# Nanobody edits against a polymorphic toxin type 43 domain

The site on this polymorphic toxin type 43 domain-containing protein from Burkholderiaceae posed a mixed chemical problem. A binder had to pair with an exposed strand, cover neighbouring hydrophobic side chains and accommodate a positively charged rim. All structures and binding outcomes here were computed, and none was measured at the bench.

Target: MKNYYPSGGGVEFVYDPTTSTFAVGAPKAGLFDGSPHQKLVQSIGAKDGNVVGGTFSRAPDGSIITTENSGHYGQNWTPQIEKQFQEWLSKRVGVTVNHQRWGSR

Starting nanobody, numbered sequentially along the chain: QVQLVESGGGLVQAGGSLRLSCVVSGSISSNYAMGWYRQAPGKQRELVAAIESDGSTNYVDSVKGRFTISKDNAKKTVYLQMNSLKPEDTADYFCNLEIYDDFLRIVWGQGTQVTVSS

Co-folded model of the target and the binder:
Amino acid sequence: MKNYYPSGGGVEFVYDPTTSTFAVGAPKAGLFDGSPHQKLVQSIGAKDGNVVGGTFSRAPDGSIITTENSGHYGQNWTPQIEKQFQEWLSKRVGVTVNHQRWGSR
Amino acid sequence: QVQLVESGGGLVQAGGSLRLSCVVSGSISSNYAMGWYRQAPGKQRELVAAIESDGSTNYVDSVKGRFTISKDNAKKTVYLQMNSLKPEDTADYFCNLEIYDDFLRIVWGQGTQVTVSS
């Protein structure tokens, strides 16, 4: 995962904090149904109520930038999940994760 | 969708052996890495052993010479042979899969308990 650099301004991701399962990117057309975030949830077999979602990009210095920008899953974020996710992802990849909160939470 | 099913855990005496299996169910590409992690009560989950798509292996120092990771690509199965078990090896053991398709997925099994009695 350290060498994963999605093109453009970022790609969708989902994270299930109960299992530490994760998906990022864009599945090929026809593999799954629904919104981009819903397709990722299907790909890992997660339950909608357990999942957080947002966007993922890489900064020029190699750090990770994440957001909570997801219509279905953005509202599931909590401070506890944010801390868990940021620590988990930074340890997994070995780089800083800069998480940008959605709205006034 | 992709699921991992671990088996082979149980209760064993110190100095004994167990073989863990992790079977991938679902449709995935051949471009993946697999590993075993463990979590003892009150501890963080730690890497035990990993095997890459090219067969390269990596082990935590505390298990080198005792544990062997292997895989069967045709069966989409990874194995952990655990020999000379110690009470300190007591933990939940989790299979982990990292899939490098047109998008990236990181998935976990539900775990299998290994208990080593003194």
């Amino acid at each position: 995962m350290k060498n994963y650099y999605p093109s453009g301004g970022g790609v969708e991701f989902v994270y299930d904090p109960t299992t530490s399962t994760f998906a990022v990117g864009a599945p090929k057309a026809g593999l799954f149904d629904g919104s981009p975030h819903q397709k990722l949830v299907q790909s890992i077999g997660a339950k909608d109520g357990n999942v957080v979602g947002g966007t993922f990009s890489r900064a020029p210095d190699g750090s990770i930038i994440t957001t909570e920008n997801s219509g279905h899953y953005g509202q599931n974020w909590t401070p506890q999940i944010e801390k868990q996710f940021q620590e988990w992802l930074s340890k997994r990849v070995g780089v800083t994760v800069n998480h940008q909160r959605w709205g006034s939470r | 969708q992709v699921q991992l099913v671990e088996s082979g855990g149980g209760l064993v005496q110190a100095g004994g052996s167990l073989r863990l299996s992790c079977v991938v169910s679902g449709s995935i590409s051949s471009n993946y890495a697999m590993g075993w992690y463990r979590q003892a009560p009150g501890k963080q989950r730690e890497l035990v052993a990993a095997i890459e798509s090219d067969g390269s292996t990596n082990y935590v120092d505390s298990v080198k010479g005792r544990f062997t990771i292997s895989k069967d690509n045709a069966k989409k199965t990874v194995y952990l042979q655990m020999n000379s078990l110690k009470p300190e090896d007591t933990a939940d053991y989790f299979c982990n899969l990292e899939i490098y398709d047109d998008f990236l997925r990181i998935v976990w099994g539900q775990g299998t308990q290994v208990t080593v009695s003194s």

In the starting model, the nanobody's CDR3 lay along the target's strand from Ser20 to Val24, with Leu104 and Ile106 making backbone hydrogen bonds to it. The nanobody's Asn96 and Glu98 held the target's Arg92. Every edit was made in the nanobody, and each mutant was compared with the working design, the best up to that point.

Mutant 1. Tryptophan in place of Val107 was predicted to weaken binding. This CDR3 valine had rested against the target's Thr21 and Ile44. The mutant could not be placed reliably, but the indole may have been too bulky there.

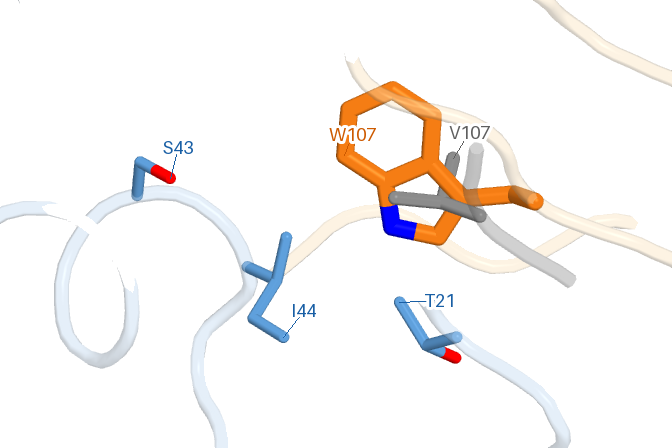
Tryptophan in place of Val107 near the target's Thr21 and Ile44, with the old side chain gray, the new one orange and target residues blue. These views use one predicted model apiece and draw its polar contacts as dashes; a bond that most other predictions lack is treated as absent in the text.

Mutant 2. Alanine in place of Asp102, together with leucine in place of Phe103, came out behind in the prediction. In CDR3, the aspartate had hydrogen-bonded to the target's Lys28 backbone, and the phenylalanine had covered its Gly25, Pro27, Leu40 and Ser43. The new binding mode was uncertain, and neither edit could be blamed alone.

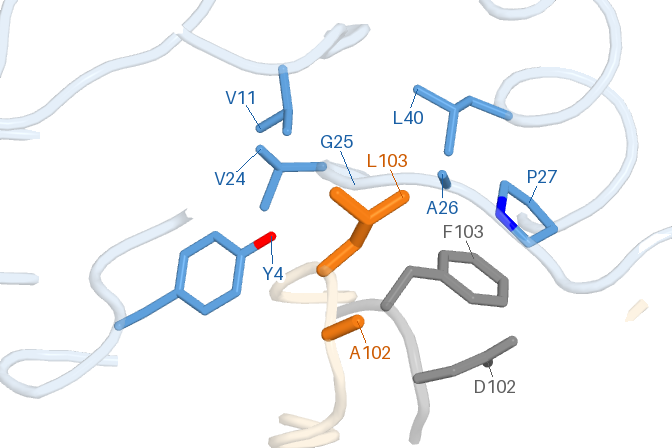
Alanine in place of Asp102 and leucine in place of Phe103, overlaid on the earlier pose near the target's Pro27 and Leu40.

Mutant 3. Tyrosine in place of Leu104 ranked worse. The leucine had nestled against the target's Met1, Tyr4 and Val24. No dependable pose emerged, though a rigid ring could have crowded the adjacent backbone pairing.

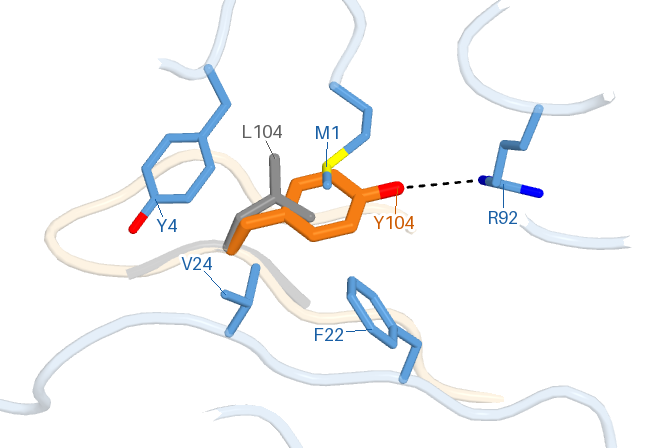
Tyrosine in place of Leu104 beside the target's Met1, Tyr4 and Val24.

Mutant 4. With glutamine in place of Phe103, the nanobody was predicted to bind far worse. Its position on the target became unclear. A polar amide was probably a poor cover for the target's hydrophobic Pro27 and Leu40.

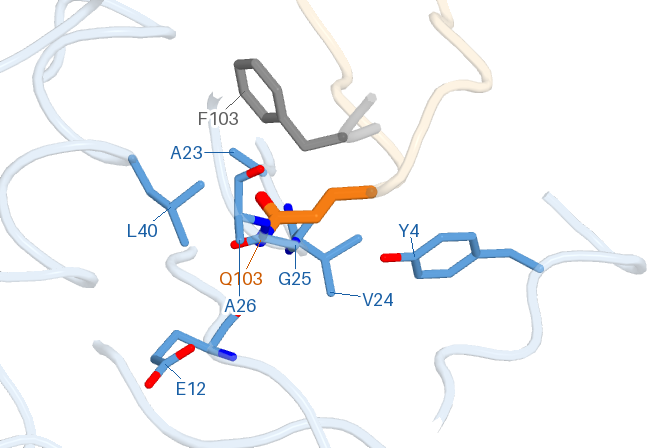
Glutamine in place of Phe103, superimposed on the earlier pose near the target's Gly25 and Leu40.

Mutant 5. Tyrosine in place of Phe103 and serine in place of Arg105 together ranked far worse. The arginine, also in CDR3, had lain across the target's Ala23, Ser43 and Ile44, a span serine could hardly cover. Without a trustworthy complex or separate mutants, the added tyrosine hydroxyl could not be judged.

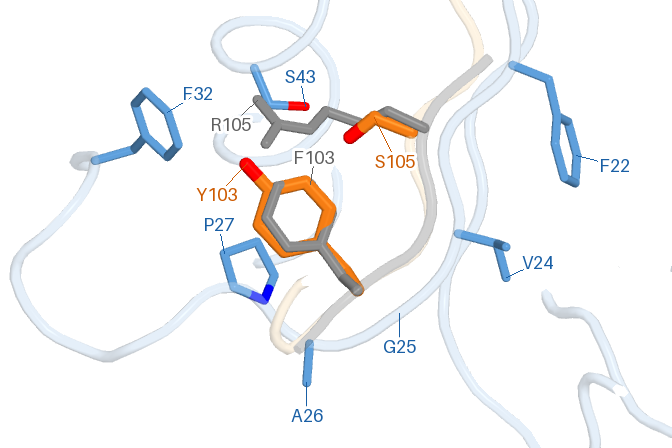
Tyrosine in place of Phe103 and serine in place of Arg105, with the target's Pro27, Phe32 and Ser43.

Mutant 6. Lysine in place of Asn58, with methionine in place of Arg105, came out far behind in the prediction. Asn58, in CDR2, had made no lasting contact with the target. That made the lost arginine the likelier cause, although the edits were not separated and the pose was unresolved.

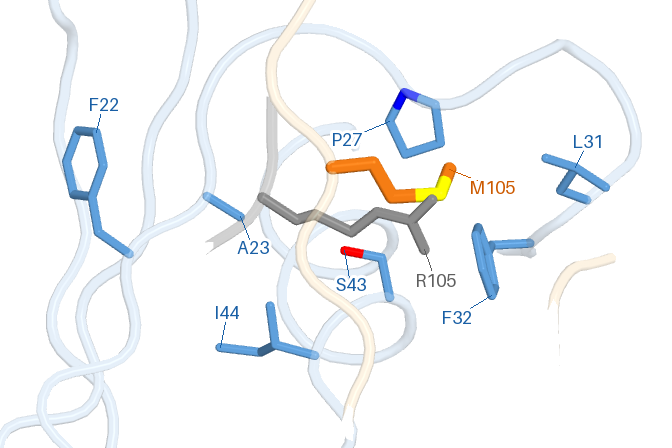
Methionine in place of Arg105 near the target's Ala23, Ser43 and Ile44.

Mutant 7. Glutamine in place of Leu104 was predicted to weaken binding. The model settled on no clear arrangement. Burying an amide against the target's Met1, Tyr4 and Val24 would plausibly have cost hydration for little return.

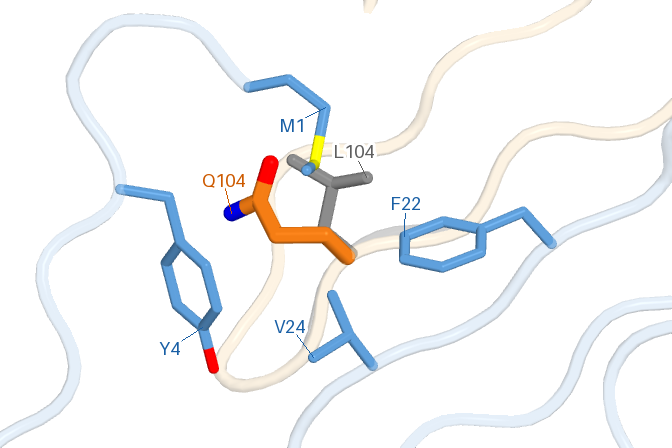
Glutamine in place of Leu104 among the target's Met1, Tyr4 and Val24.

Mutant 8. Leucine in place of Arg105 ranked far worse and left the pose in doubt. Leucine might have seemed a match for the target's Ala23 and Ile44, but it lacked arginine's reach and polar tip, either of which may have mattered.

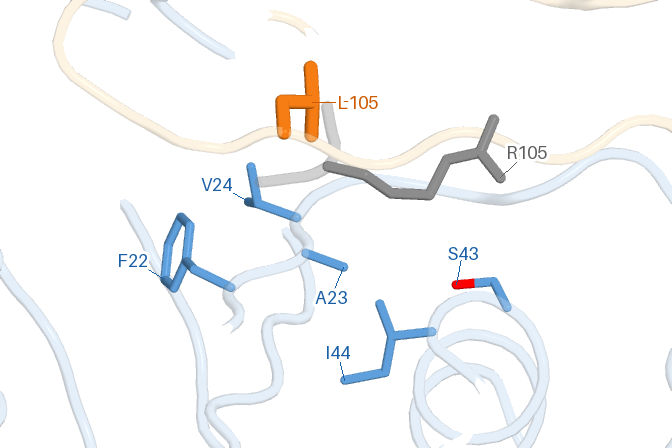
Leucine in place of Arg105 beside the target's Ala23, Ser43 and Ile44.

Mutant 9. The combination of phenylalanine in place of Leu104 and lysine in place of Arg105 was predicted to bind far worse. No convincing complex formed. Keeping a positive charge did not protect this pair, but the ring beside the target's Met1 and Tyr4 could equally have been responsible.

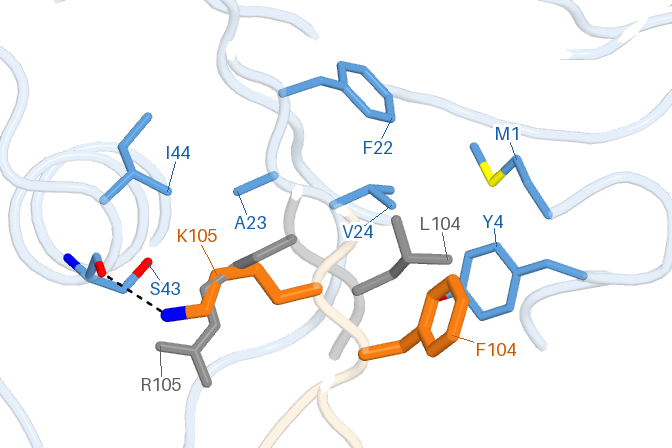
Phenylalanine in place of Leu104 and lysine in place of Arg105, with the target's Tyr4, Val24 and Ile44.

Mutant 10. Asparagine in place of Asp102 ranked about level and was not kept. It traded the hydrogen bond to the target's Lys28 backbone for one to Ala26, while touching Pro27 and Lys28. A small polar group seemed sufficient, even without a charge.

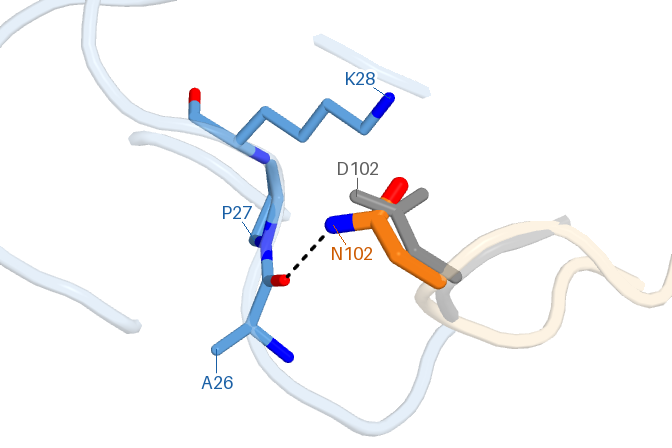
Asparagine in place of Asp102 at the target's Ala26, Pro27 and Lys28.

Mutant 11. Asparagine in place of Arg105 came out far behind in the prediction, with no reliable placement. Polarity alone was apparently not enough, perhaps because the short side chain could not stretch over the target's Ser43 and Ile44.

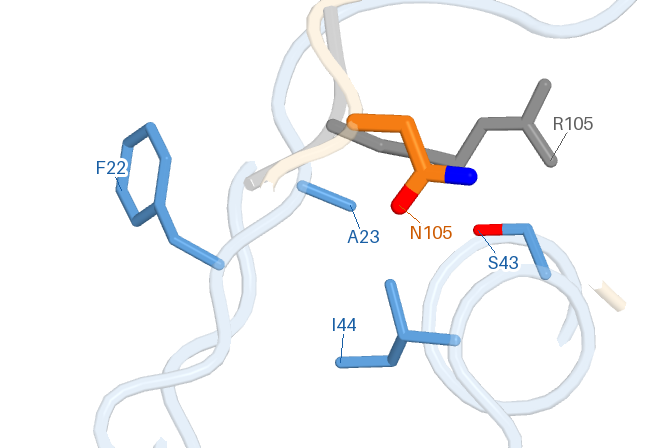
Asparagine in place of Arg105, overlaid on the earlier pose near the target's Ser43 and Ile44.

Mutant 12. Isoleucine in place of Asp102 ranked worse. The pose was uncertain, but a branched hydrocarbon could not have hydrogen-bonded to the target's loop as aspartate and asparagine had.

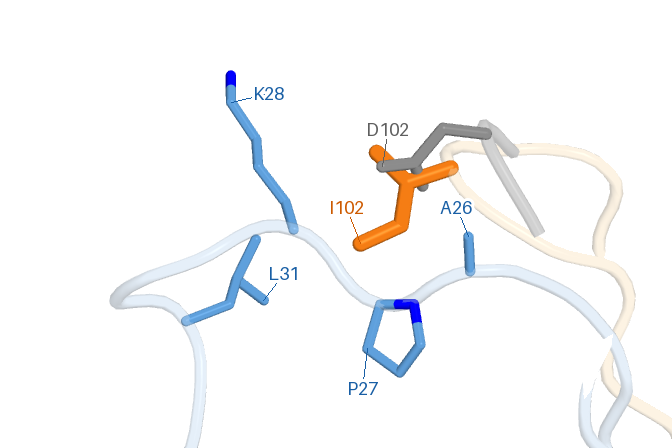
Isoleucine in place of Asp102 near the target's Ala26, Pro27 and Lys28.

Mutant 13. Tryptophan in place of Ala50, with isoleucine in place of Leu104, was predicted to strengthen binding and became the working design. In CDR2, where alanine had made no steady contact, the tryptophan just grazed the target's Arg92. The isoleucine kept the contacts with the target's Met1 and Tyr4 and the backbone bond to Val24, but no longer packed against Val24. The nanobody's Arg105 also left the target's Ala23. Isoleucine's preference for strands may have helped, but the contacts did not explain the gain, and neither edit was tested alone.

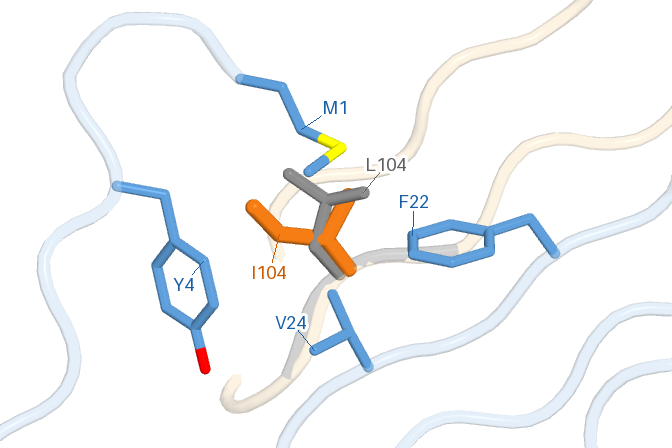
Isoleucine in place of Leu104 beside the target's Met1, Tyr4 and Val24.

Mutant 14. Methionine in place of Arg105, now as a single edit, was predicted to bind worse than the new working design. It retained the target's Ile44 but lost Ser43, and the nanobody's Val107 came away from the target's Thr21. A long nonpolar chain seemed to do only part of arginine's job.

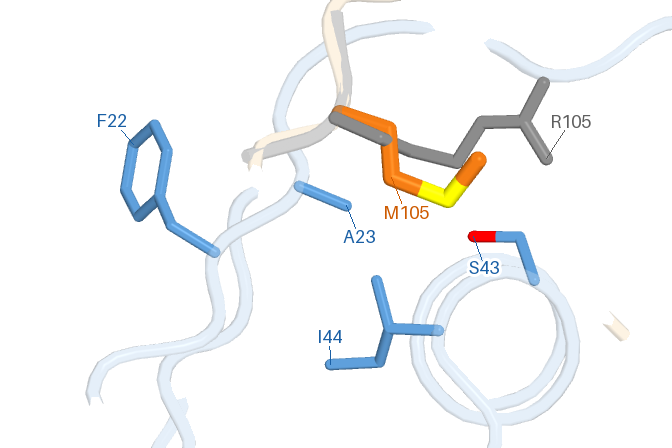
Methionine in place of Arg105 near the target's Ser43 and Ile44.

Mutant 15. Isoleucine in place of Asp102, on this newer background, ranked worse. The aspartate had simply rested against the target's Lys28 here, whereas isoleucine touched Pro27 as well. The extra contact did not account for the decline, which suggested that this position preferred a polar side chain.

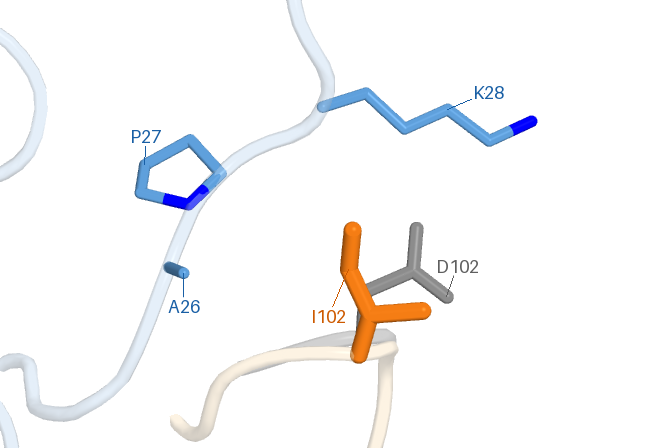
Isoleucine in place of Asp102 against the target's Pro27 and Lys28.

Mutant 16. Arginine in place of Glu98 was predicted to weaken binding greatly. This CDR3 glutamate had formed a salt bridge with the target's Arg92, besides touching Met1 and hydrogen-bonding to its backbone. Reversing the charge presumably turned attraction into repulsion, and the model found no credible pose.

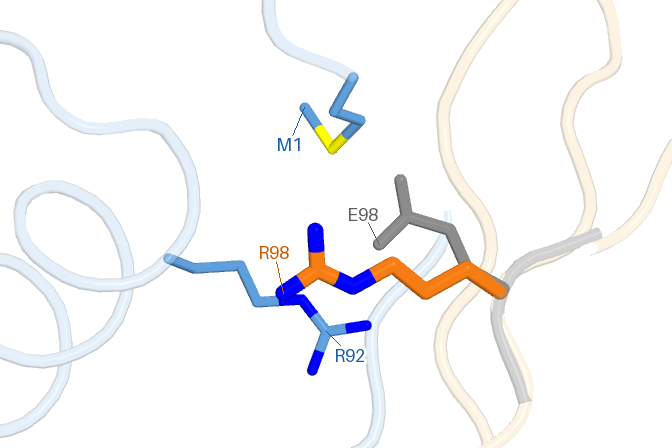
Arginine in place of Glu98, superimposed on the earlier pose with the target's Met1 and Arg92.

Mutant 17. Histidine in place of Tyr100 came out ahead in the prediction and was carried forward. Both rings, at this CDR3 position, only brushed the target's Met1, so the contacts offered no explanation.

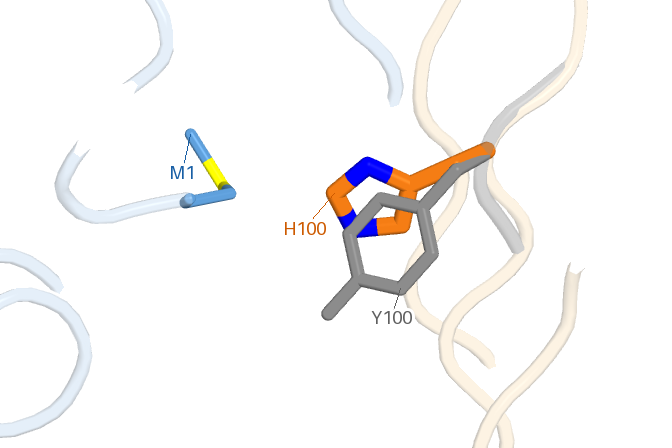
Histidine in place of Tyr100 near the target's Met1.

Mutant 18. Tryptophan in place of Phe103 left predicted binding about unchanged and was not adopted. It kept phenylalanine's contacts, reached the target's Ala26, Leu31 and Phe32, and hydrogen-bonded to Ser43. The nanobody's Val107 also picked up the target's Ile44. The patch evidently had room for a larger ring but did not reward it.

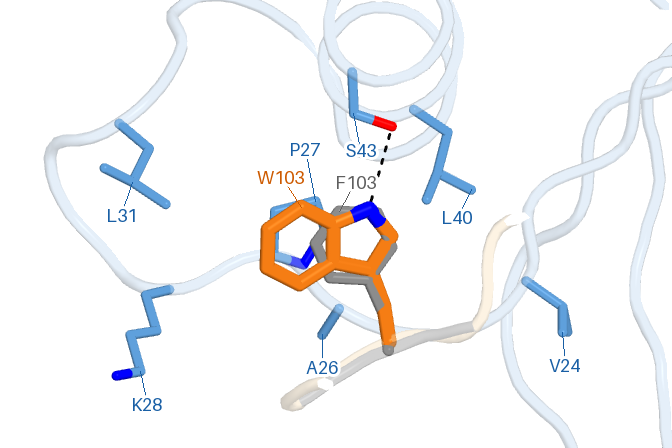
Tryptophan in place of Phe103 among the target's Pro27, Leu31, Leu40 and Ser43.

Mutant 19. Methionine in place of Phe103 ranked better and became the working design. It gave up the target's Gly25 while staying against Pro27, Leu40 and Ser43. New hydrogen bonds appeared from the nanobody's Asp102 backbone to the target's Ala26 backbone, from Arg105 to the target's Ser43 backbone, and from the framework Arg45 backbone to the target's Lys91. The flexible hydrophobic chain may have let the nanobody settle more closely.

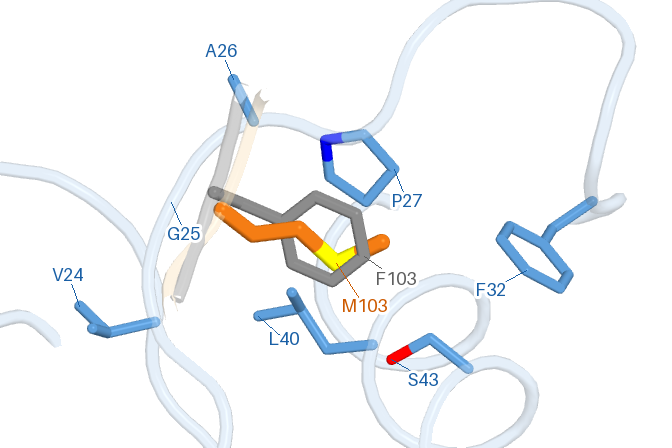
Methionine in place of Phe103 against the target's Pro27, Leu40 and Ser43.

Mutant 19 was the best design overall, carrying tryptophan in place of Ala50, histidine in place of Tyr100, methionine in place of Phe103 and isoleucine in place of Leu104. It was predicted to bind far better than the start, although the modelled interface was only moderately confident.

Final nanobody: QVQLVESGGGLVQAGGSLRLSCVVSGSISSNYAMGWYRQAPGKQRELVAWIESDGSTNYVDSVKGRFTISKDNAKKTVYLQMNSLKPEDTADYFCNLEIHDDMIRIVWGQGTQVTVSS

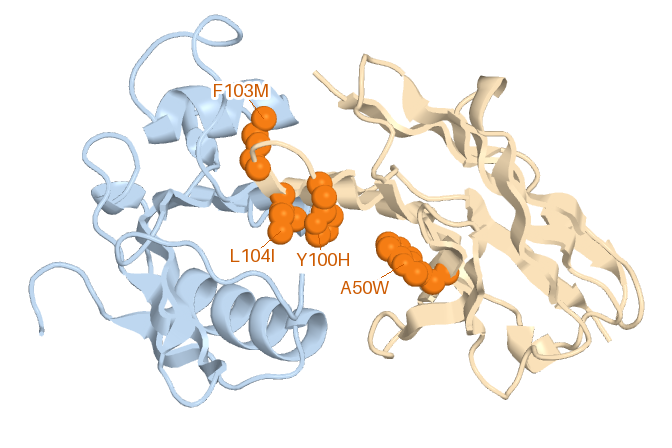
The whole final complex, with the target pale blue, the nanobody pale orange and the side chains that differ from the start as orange spheres.

The predictions favored a binder that paired with the target's strand: Ile104 with Val24, Ile106 with Phe22, and framework Trp108 with Ser20. The nanobody's Ile106, never varied, also covered the target's Trp88 and Arg92. Glu98 supplied a negative charge for that arginine, supported by hydrogen bonds from the nanobody's Asn96 and Tyr37.

Along CDR3, the predictions favored a small polar residue at 102, a hydrophobic one at 103 over the target's Pro27 and Leu40 (methionine ranked best), an aliphatic one at 104 against its Met1 and Tyr4, and arginine at 105 over its Ser43 and Ile44. Trp50 and His100 belonged to the best design without clear contact roles. The predictions disfavored arginine at 98, isoleucine at 102, glutamine at 103 or 104, tyrosine at 104, tryptophan at 107, and every mutant that replaced Arg105.